Era is a bacterial GTP-binding protein, and the target here is a sequence assigned to it from a Paracoccaceae bacterium, possibly a single domain. The site comprises an N-terminal loop, the helix that follows, and two phenylalanines near the C-terminus.

Target: MQDKSDVRITAEIWIAAYRASLERQGIPIYINKAGDKSAGAILVKVSTTGGHASLYHRVPNMNGQRFWTIFDTNAQEVINETINKQCSFDPDLWVLEIEDPKGRHLLDEFNF

Starting minibinder: SFFSEEEEKEIEEMAKDLKEYYRKRVKDSDDEEEKKKFLELVKLVAEYFDDPELAELFEKKLQ

This is the structural model for those sequences.
Amino acid sequence: MQDKSDVRITAEIWIAAYRASLERQGIPIYINKAGDKSAGAILVKVSTTGGHASLYHRVPNMNGQRFWTIFDTNAQEVINETINKQCSFDPDLWVLEIEDPKGRHLLDEFNF
Amino acid sequence: SFFSEEEEKEIEEMAKDLKEYYRKRVKDSDDEEEKKKFLELVKLVAEYFDDPELAELFEKKLQ
């Protein structure tokens, strides 16, 4: 059965909207690596104080809807190594980084 | 600020992609939440590119 979750905006549009939302909140966001503008997958690194980060990725549920979940939480250096490995497997991957001491990321509103 | 030629092309491509997404998923939807989320998405993209005409276009379509 075809459902609406198979119709998706491009990665580029998603990223533009996400950046605008974070900038409204005063949360710094960076594109550390650009990926494929149409369909590139996206990793979001959320850096906090104390040298730690959480890495988020989207996974589909049983209905094909995508939701953001933690890939890993670790020291900055470990998260960076993980990101480098993922980029070596998928050169179309986008890597975004948020810097916020409270770990704010707003991804709950961007599951599409 | 005014956009470079590359930025103008990017905005045009995004507007085209937003219109296609609207047509395929939003236009005929009975789900008012989906329509509201799409308008929010367009407003965010318009803010990102400082292009208020993009938001106005889709506000009229979704009234």
């Amino acid at each position: 059965m075809q459902d609406k979750s198979d119709v998706r905006i491009t990665a580029e549009i998603w990223i533009a909207a996400y950046r605008a939302s974070l900038e409204r909140q005063g949360i710094p966001i960076y594109i550390n690596k650009a990926g494929d503008k149409s369909a590139g997958a996206i990793l979001v690194k959320v850096s906090t104080t104390g040298g730690h980060a959480s890495l988020y990725h989207r996974v589909p549920n049983m209905n094909g809807q995508r939701f953001w979940t933690i890939f890993d939480t670790n020291a900055q250096e470990v998260i960076n190594e993980t990101i480098n490995k993922q980029c070596s497997f998928d050169p179309d991957l986008w890597v975004l980084e948020i810097e916020d001491p409270k770990g704010r990321h707003l991804l709950d509103e961007f599951n599409f | 600020s005014f956009f470079s030629e590359e930025e103008e092309k990017e905005i045009e491509e995004m507007a085209k992609d937003l219109k296609e997404y609207y047509r395929k998923r939003v236009k005929d939807s009975d789900d008012e939440e989906e329509k509201k989320k799409f308008l929010e998405l367009v407003k965010l993209v318009a803010e990102y590119f400082d292009d208020p005409e993009l938001a106005e276009l889709f506000e009229k379509k979704l009234q």

The 63-residue binder meets the site mainly with its first two helices. All structures here are computed, and every effect on binding is predicted from them rather than measured. Each design applies swaps to the working design, the best so far.

## Design 1

The first swaps are p.Lys24Ala/p.Glu33Asp. Binder Lys24, in helix 1, rests against target Val7, while Glu33, in helix 2, has no steady partner. The modelled interface is plausibly as stable as before, and the working design stays. Ala24 still meets Val7, suggesting that the long lysine is dispensable.

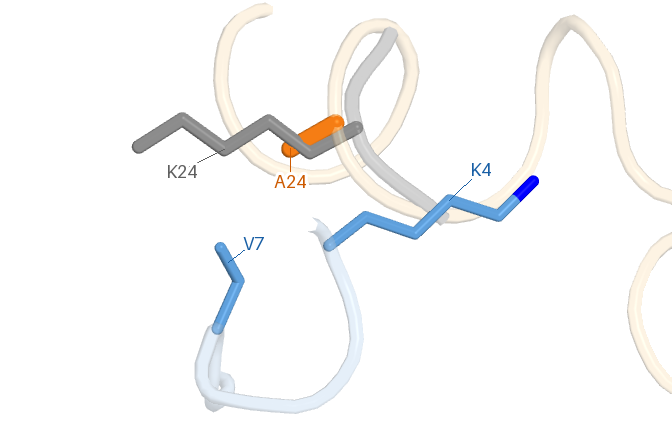
The p.Lys24Ala swap, old side chain gray and new orange, with target Lys4 and Val7 in blue. Dashes in these pictures mark polar contacts in a single prediction; the discussion ignores those that don't recur across predictions.

## Design 2

In p.Leu18Glu/p.Leu44Tyr, two leucines change: Leu18 (helix 1) touches target Ile13, and Leu44 (helix 2) nestles among target Ala17, Ala20, Ser21 and Phe110. In silico, affinity declines steeply. No reliable binding arrangement emerges. A buried charge, an oversized ring or both may disrupt the nonpolar contact.

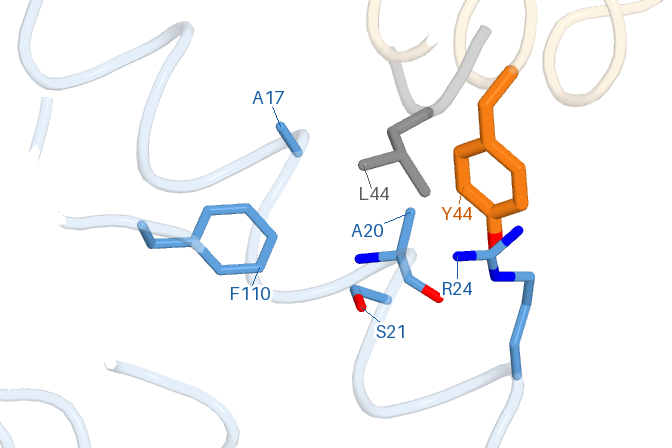
The p.Leu44Tyr swap, overlaid on the earlier pose, with target Ala17, Ala20, Ser21 and Phe110.

## Design 3

With p.Glu10Ala/p.Ser29Asp, the binder replaces Glu10 (helix 1), which pairs with target Lys37 beside like-charged Glu12, and loop residue Ser29, which hydrogen-bonds to target Lys4. The predicted effect is to reduce binding. Neither newcomer holds a steady contact, and binder Glu40 loses its salt bridge to target Arg24. A new bridge from binder Asp31 to Lys4 apparently cannot compensate.

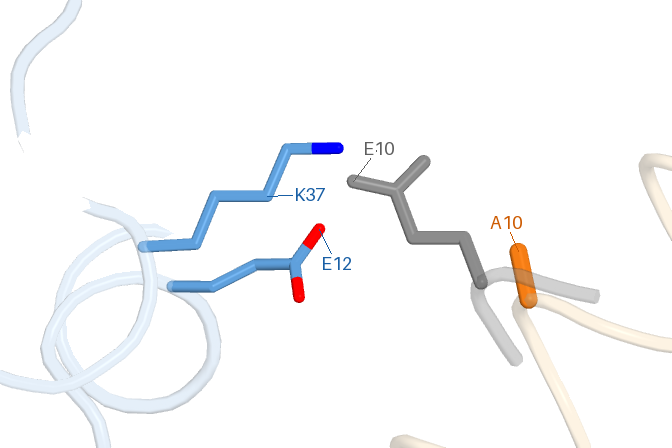
The p.Glu10Ala swap with target Glu12 and Lys37.

## Design 4

The pair p.Glu10Tyr/p.Leu44Tyr replaces the partner of target Lys37 and the leucine against target Ala17 and Ala20. It appears to impair predicted binding severely. The binder cannot be placed with confidence. Tyr44 is shared with Design 2, making crowding there a suspect, though it is never tested alone.

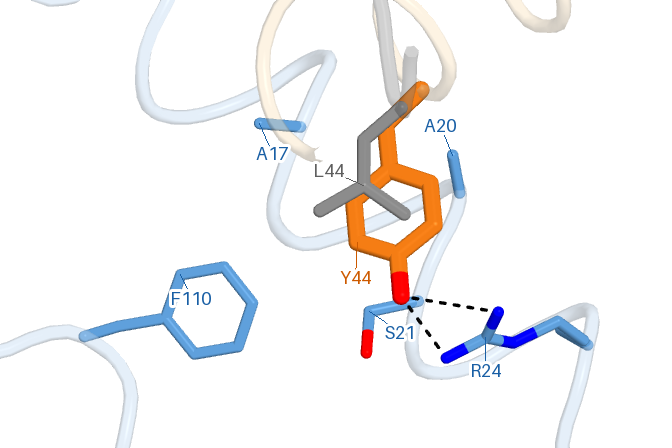
The p.Leu44Tyr swap with target Ala17, Ala20, Ser21 and Phe110.

## Design 5

Next comes p.Arg25Gly/p.Tyr48Met. Arg25 (helix 1) hydrogen-bonds to the target backbone at Lys4 and Val7, and Tyr48 (helix 2) covers target Ala16. The modelled interface is plausibly far less stable. Met48 still covers Ala16, but Gly25 only grazes the loop. Losing those hydrogen bonds may matter, as may glycine's tendency to loosen helices.

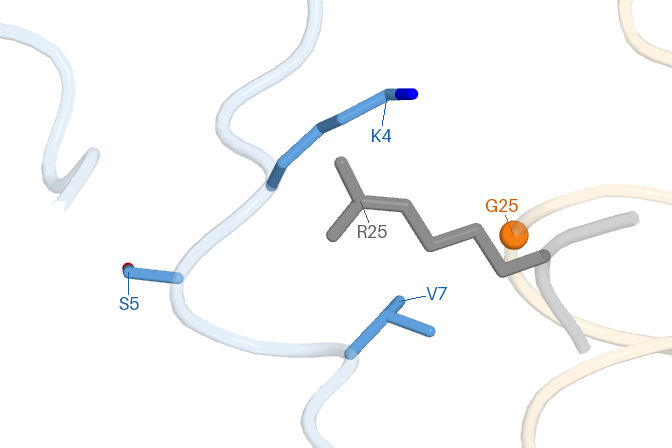
The p.Arg25Gly swap with target Lys4, Ser5 and Val7.

## Design 6

In p.Leu18Tyr/p.Glu34Ala, the leucine on target Ile13 changes along with Glu34 (helix 2), which bridges to target Lys4. Computed affinity falls sharply. With no trustworthy pose, the cause is uncertain: the ring may not fit, and alanine cannot form an ion pair.

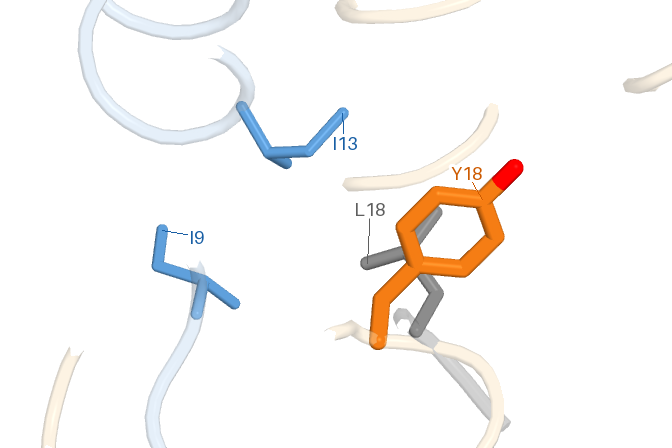
The p.Leu18Tyr swap with target Ile9 and Ile13.

## Design 7

The swaps p.Lys24Ala/p.Lys37Arg alter the lysine on target Val7 and the binder's own Lys37 (helix 2), which has no lasting contact. Their predicted effect is to improve binding, and both enter the working design. Ala24 keeps its contact, while Arg37 reaches target Phe112. Since Design 1 also carries Ala24 without benefit, arginine is the likelier contributor, its flat guanidinium group suiting an aromatic neighbour.

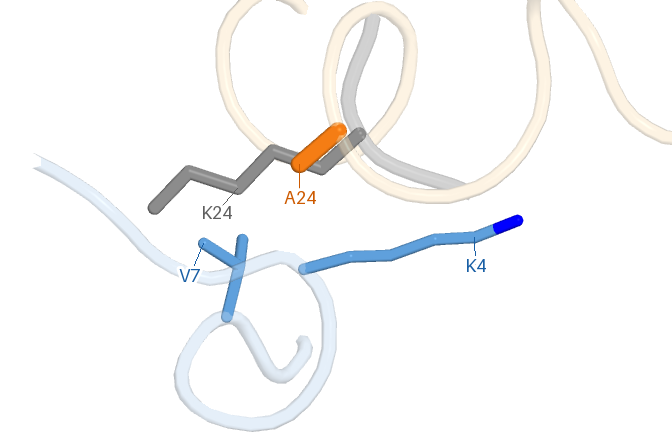
The p.Lys24Ala swap with target Lys4 and Val7.

## Design 8

Within helix 1, p.Glu20Ala/p.Arg25Asp changes the unengaged Glu20 and the arginine bonded to the backbone of target Val7. This appears to impair predicted binding greatly. Both new residues merely brush the loop. Aspartate cannot donate a side-chain hydrogen bond to a backbone carbonyl, which may be part of the cost.

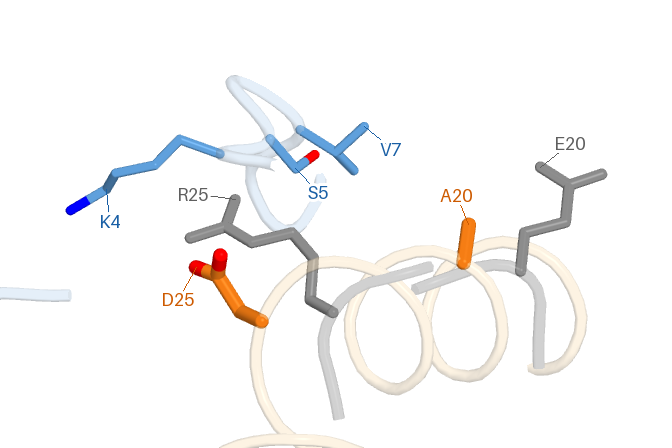
The p.Glu20Ala/p.Arg25Asp swaps with target Lys4, Ser5 and Val7.

## Design 9

Before p.Glu10Arg/p.Glu40Asp, Glu10 lies near target Glu12, and Glu40 (helix 2) pairs with target Arg24. Afterwards, the modelled interface is plausibly less stable. Arg10 gains a salt bridge to Glu12, but the shorter Asp40 loses Arg24. The new ion pair apparently does not offset the costs.

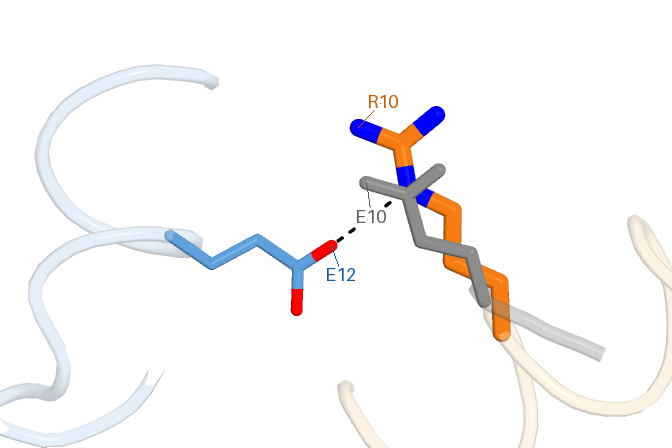
The p.Glu10Arg swap with target Glu12.

## Design 10

In p.Glu10Asn/p.Tyr48Leu, the acid near target Glu12 changes together with the tyrosine lying on target Ala16 and Arg19. In silico, affinity drops far below that of the working design. Asn10 scarcely reaches Glu12, and Leu48 keeps both neighbours, so the contacts do not explain so large a loss.

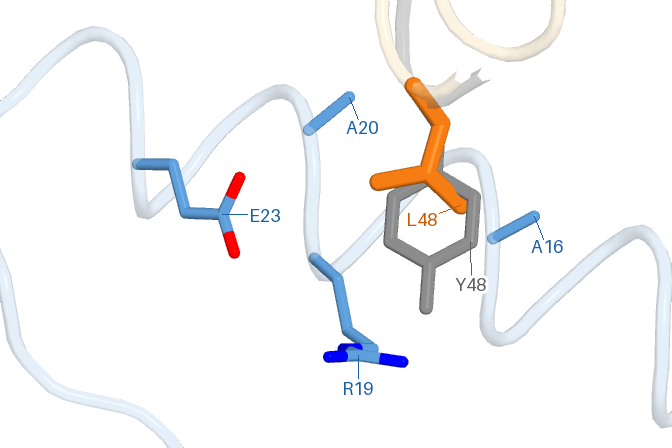
The p.Tyr48Leu swap with target Ala16, Arg19, Ala20 and Glu23.

## Design 11

The pair p.Glu20Leu/p.Arg25Asn again replaces the unengaged glutamate and the arginine bonded to target Val7. The predicted effect is stronger binding, and both swaps carry forward. Leu20 settles against Val7. Asn25 hydrogen-bonds to the target backbone at Lys4, Ser5 and Val7, and to the Ser5 side chain, while binder Tyr21 gains target Met1 and Asp3. An amide both donates and accepts hydrogen bonds, which probably suits exposed backbone, although neither swap is isolated.

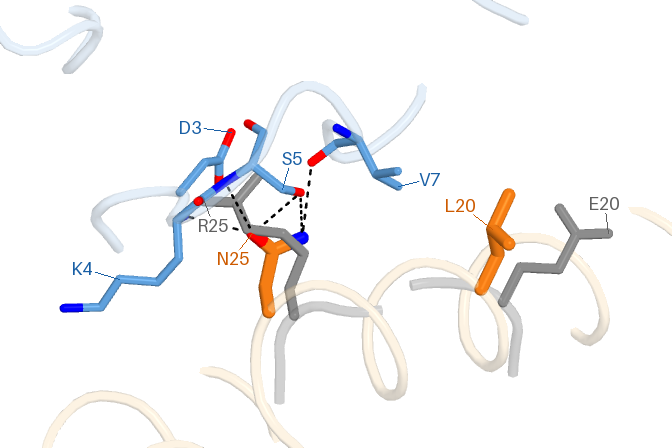
The p.Glu20Leu/p.Arg25Asn swaps with target Asp3, Lys4, Ser5 and Val7.

## Design 12

The swaps p.Glu13Asp/p.Asp50Gly affect Glu13 (helix 1), near target Glu12, and Asp50, a loop residue without a steady partner. They appear to weaken predicted binding. Neither replacement engages the target, and binder Tyr21 loses Met1 and Asp3. The effect may be indirect, through altered helix stability or loop flexibility.

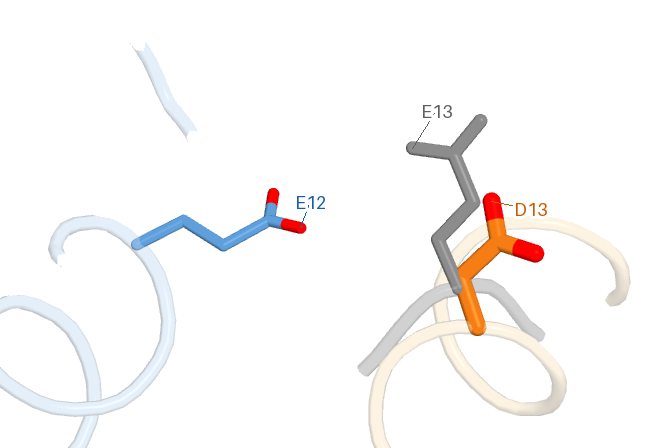
The p.Glu13Asp swap with target Glu12.

## Design 13

Each swap in p.Asp17Glu/p.Val45Ile adds one carbon. Asp17 (helix 1) touches target Thr10 near Glu12, and Val45 (helix 2) skims target Ile13 and Ala17. The modelled interface is plausibly much less stable. No dependable pose remains, hinting that at least one position has little spare room.

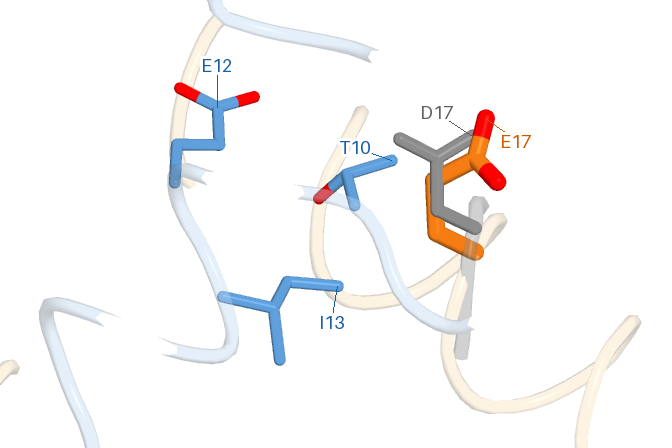
The p.Asp17Glu swap with target Thr10, Glu12 and Ile13.

## Design 14

In helix 2, p.Phe38Met/p.Glu47Val replaces a ring against target Met1 and an acid paired with target Arg24. Computed affinity declines heavily. The binder's placement becomes uncertain, so the lost ring and ion pair are only candidate causes.

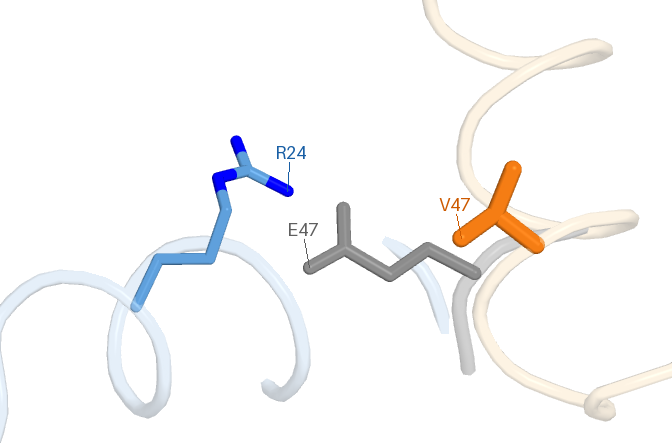
The p.Glu47Val swap with target Arg24.

## Design 15

With p.Glu10Asp/p.Met14Asp, the acid near target Glu12 shortens, and Met14 (helix 1), lying across target Glu12, Ile13 and Ala16, becomes acidic. The predicted effect is reduced binding. Asp10 bridges to target Lys37, but both aspartates sit close to Glu12. Repulsion and the loss of nonpolar cover probably outweigh the bridge.

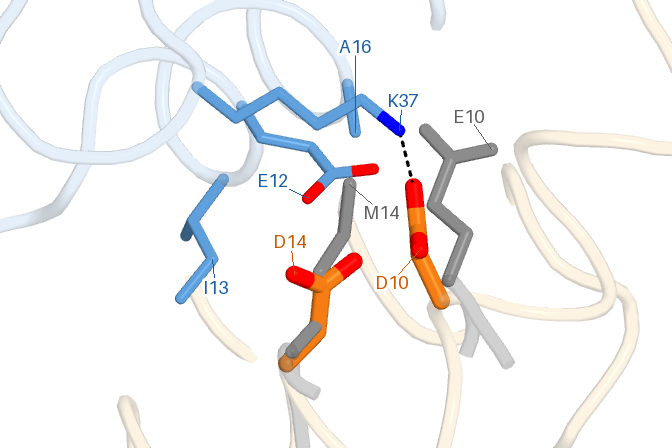
The p.Glu10Asp/p.Met14Asp swaps with target Glu12, Ile13, Ala16 and Lys37.

## Design 16

The pair p.Glu13Ala/p.Leu41Lys changes another acid near target Glu12, plus Leu41 (helix 2), which sits among target Met1, Ile9, Ile13 and Phe112. It appears to impair predicted binding drastically. The binder adopts a different pose, with Ala13 on target Ala39 and Lys41 on target Val59. The original hydrophobic cluster probably cannot accommodate a charge.

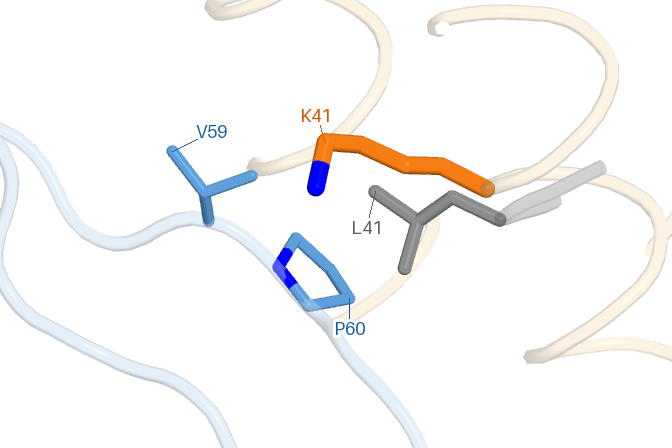
The p.Leu41Lys swap, with the old binder overlaid on the new pose, beside target Val59 and Pro60.

## Design 17

In p.Leu18Tyr/p.Leu44Trp, aromatics replace the leucine on target Ile13 and the one on target Ala17, Ala20, Ser21 and Phe110. The modelled interface is plausibly far less stable. As with every design altering either leucine, no convincing pose is found, suggesting a close fit of shape.

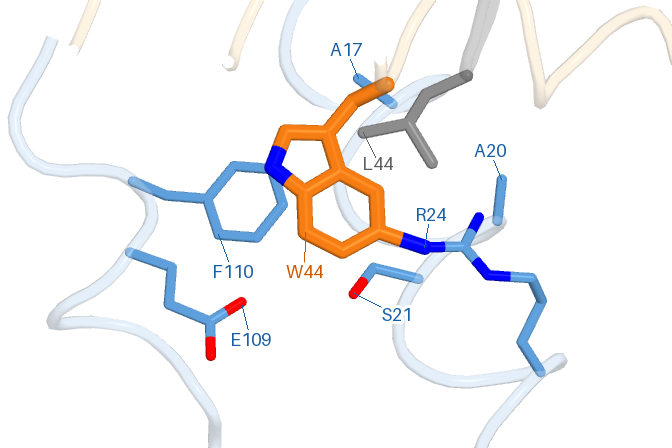
The p.Leu44Trp swap with target Ala17, Ala20, Ser21 and Phe110.

## Design 18

The swaps p.Leu20Glu/p.Tyr48Arg revert the leucine on target Val7 and replace Tyr48, which lies on target Ala16 and hydrogen-bonds to Arg19. In silico, affinity improves, and this becomes the working design. Glu20 still touches Val7, Arg48 retains Ala16, and binder Phe49 now reaches Ala16 too. Arg48 also lies near like-charged Arg19, so the contacts explain the gain poorly. Tyrosine and arginine share a polar tip that methionine and leucine lack, which may matter here.

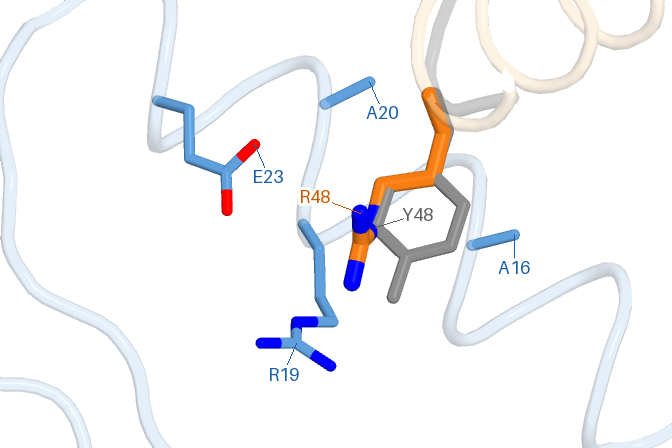
The p.Tyr48Arg swap with target Ala16, Arg19, Ala20 and Glu23.

## Design 19

In helix 2, p.Leu39Arg/p.Val45Ile changes Leu39, which has no steady target contact, and Val45, now against target Ala17. The predicted effect is a large reduction in binding. Arg39 stays unengaged, and Ile45 touches target Ile13, Ala16 and Ala17, yet binder Glu20 and Tyr21 lose contacts with the target loop. The extra bulk may wedge the partners apart, consistent with Design 13, though losing Leu39 could also disturb the binder's fold.

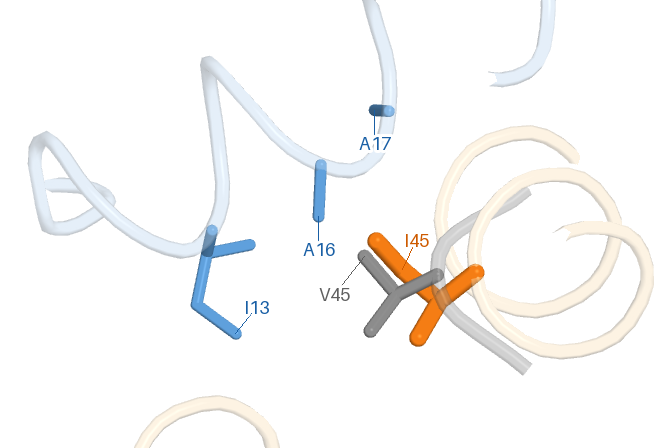
The p.Val45Ile swap with target Ile13, Ala16 and Ala17.

## What the target asks of a binder

Design 18 is the best overall, with a confidently modelled interface and predicted binding far better than at the start. Its net swaps are p.Lys24Ala/p.Arg25Asn/p.Lys37Arg/p.Tyr48Arg.

Final sequence: SFFSEEEEKEIEEMAKDLKEYYRANVKDSDDEEEKKRFLELVKLVAERFDDPELAELFEKKLQ

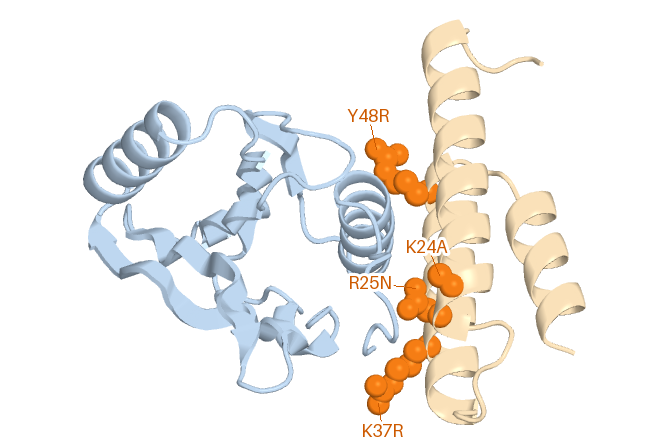
The final complex, target pale blue and binder pale orange, with side chains that differ from the start as orange spheres.

Because the swaps come in pairs, preferences at single positions remain inferences. The predictions favor a closely fitted nonpolar centre: binder Met14 and Leu18 on target Ile13, Leu41 among target Ile9, Ile13 and Phe112, and Leu44 and Val45 around target Ala17.

Along the target's N-terminal loop, they favor a hydrogen-bond donor at binder position 25, with asparagine in the best designs. Binder Tyr21 spans the loop, Arg37 and Phe38 meet target Met1, and alanine suffices at 24. Along the target helix, they favor an acid within reach of target Arg24, supplied finally by Glu47, and a long, polar-tipped residue at 48 over target Ala16.

They disfavor charge at binder positions 14, 18 and 41, added bulk at 18, 44 and 45, and glycine or aspartate at 25. A new salt bridge or broader local contact does not ensure better predicted binding when contacts elsewhere are lost.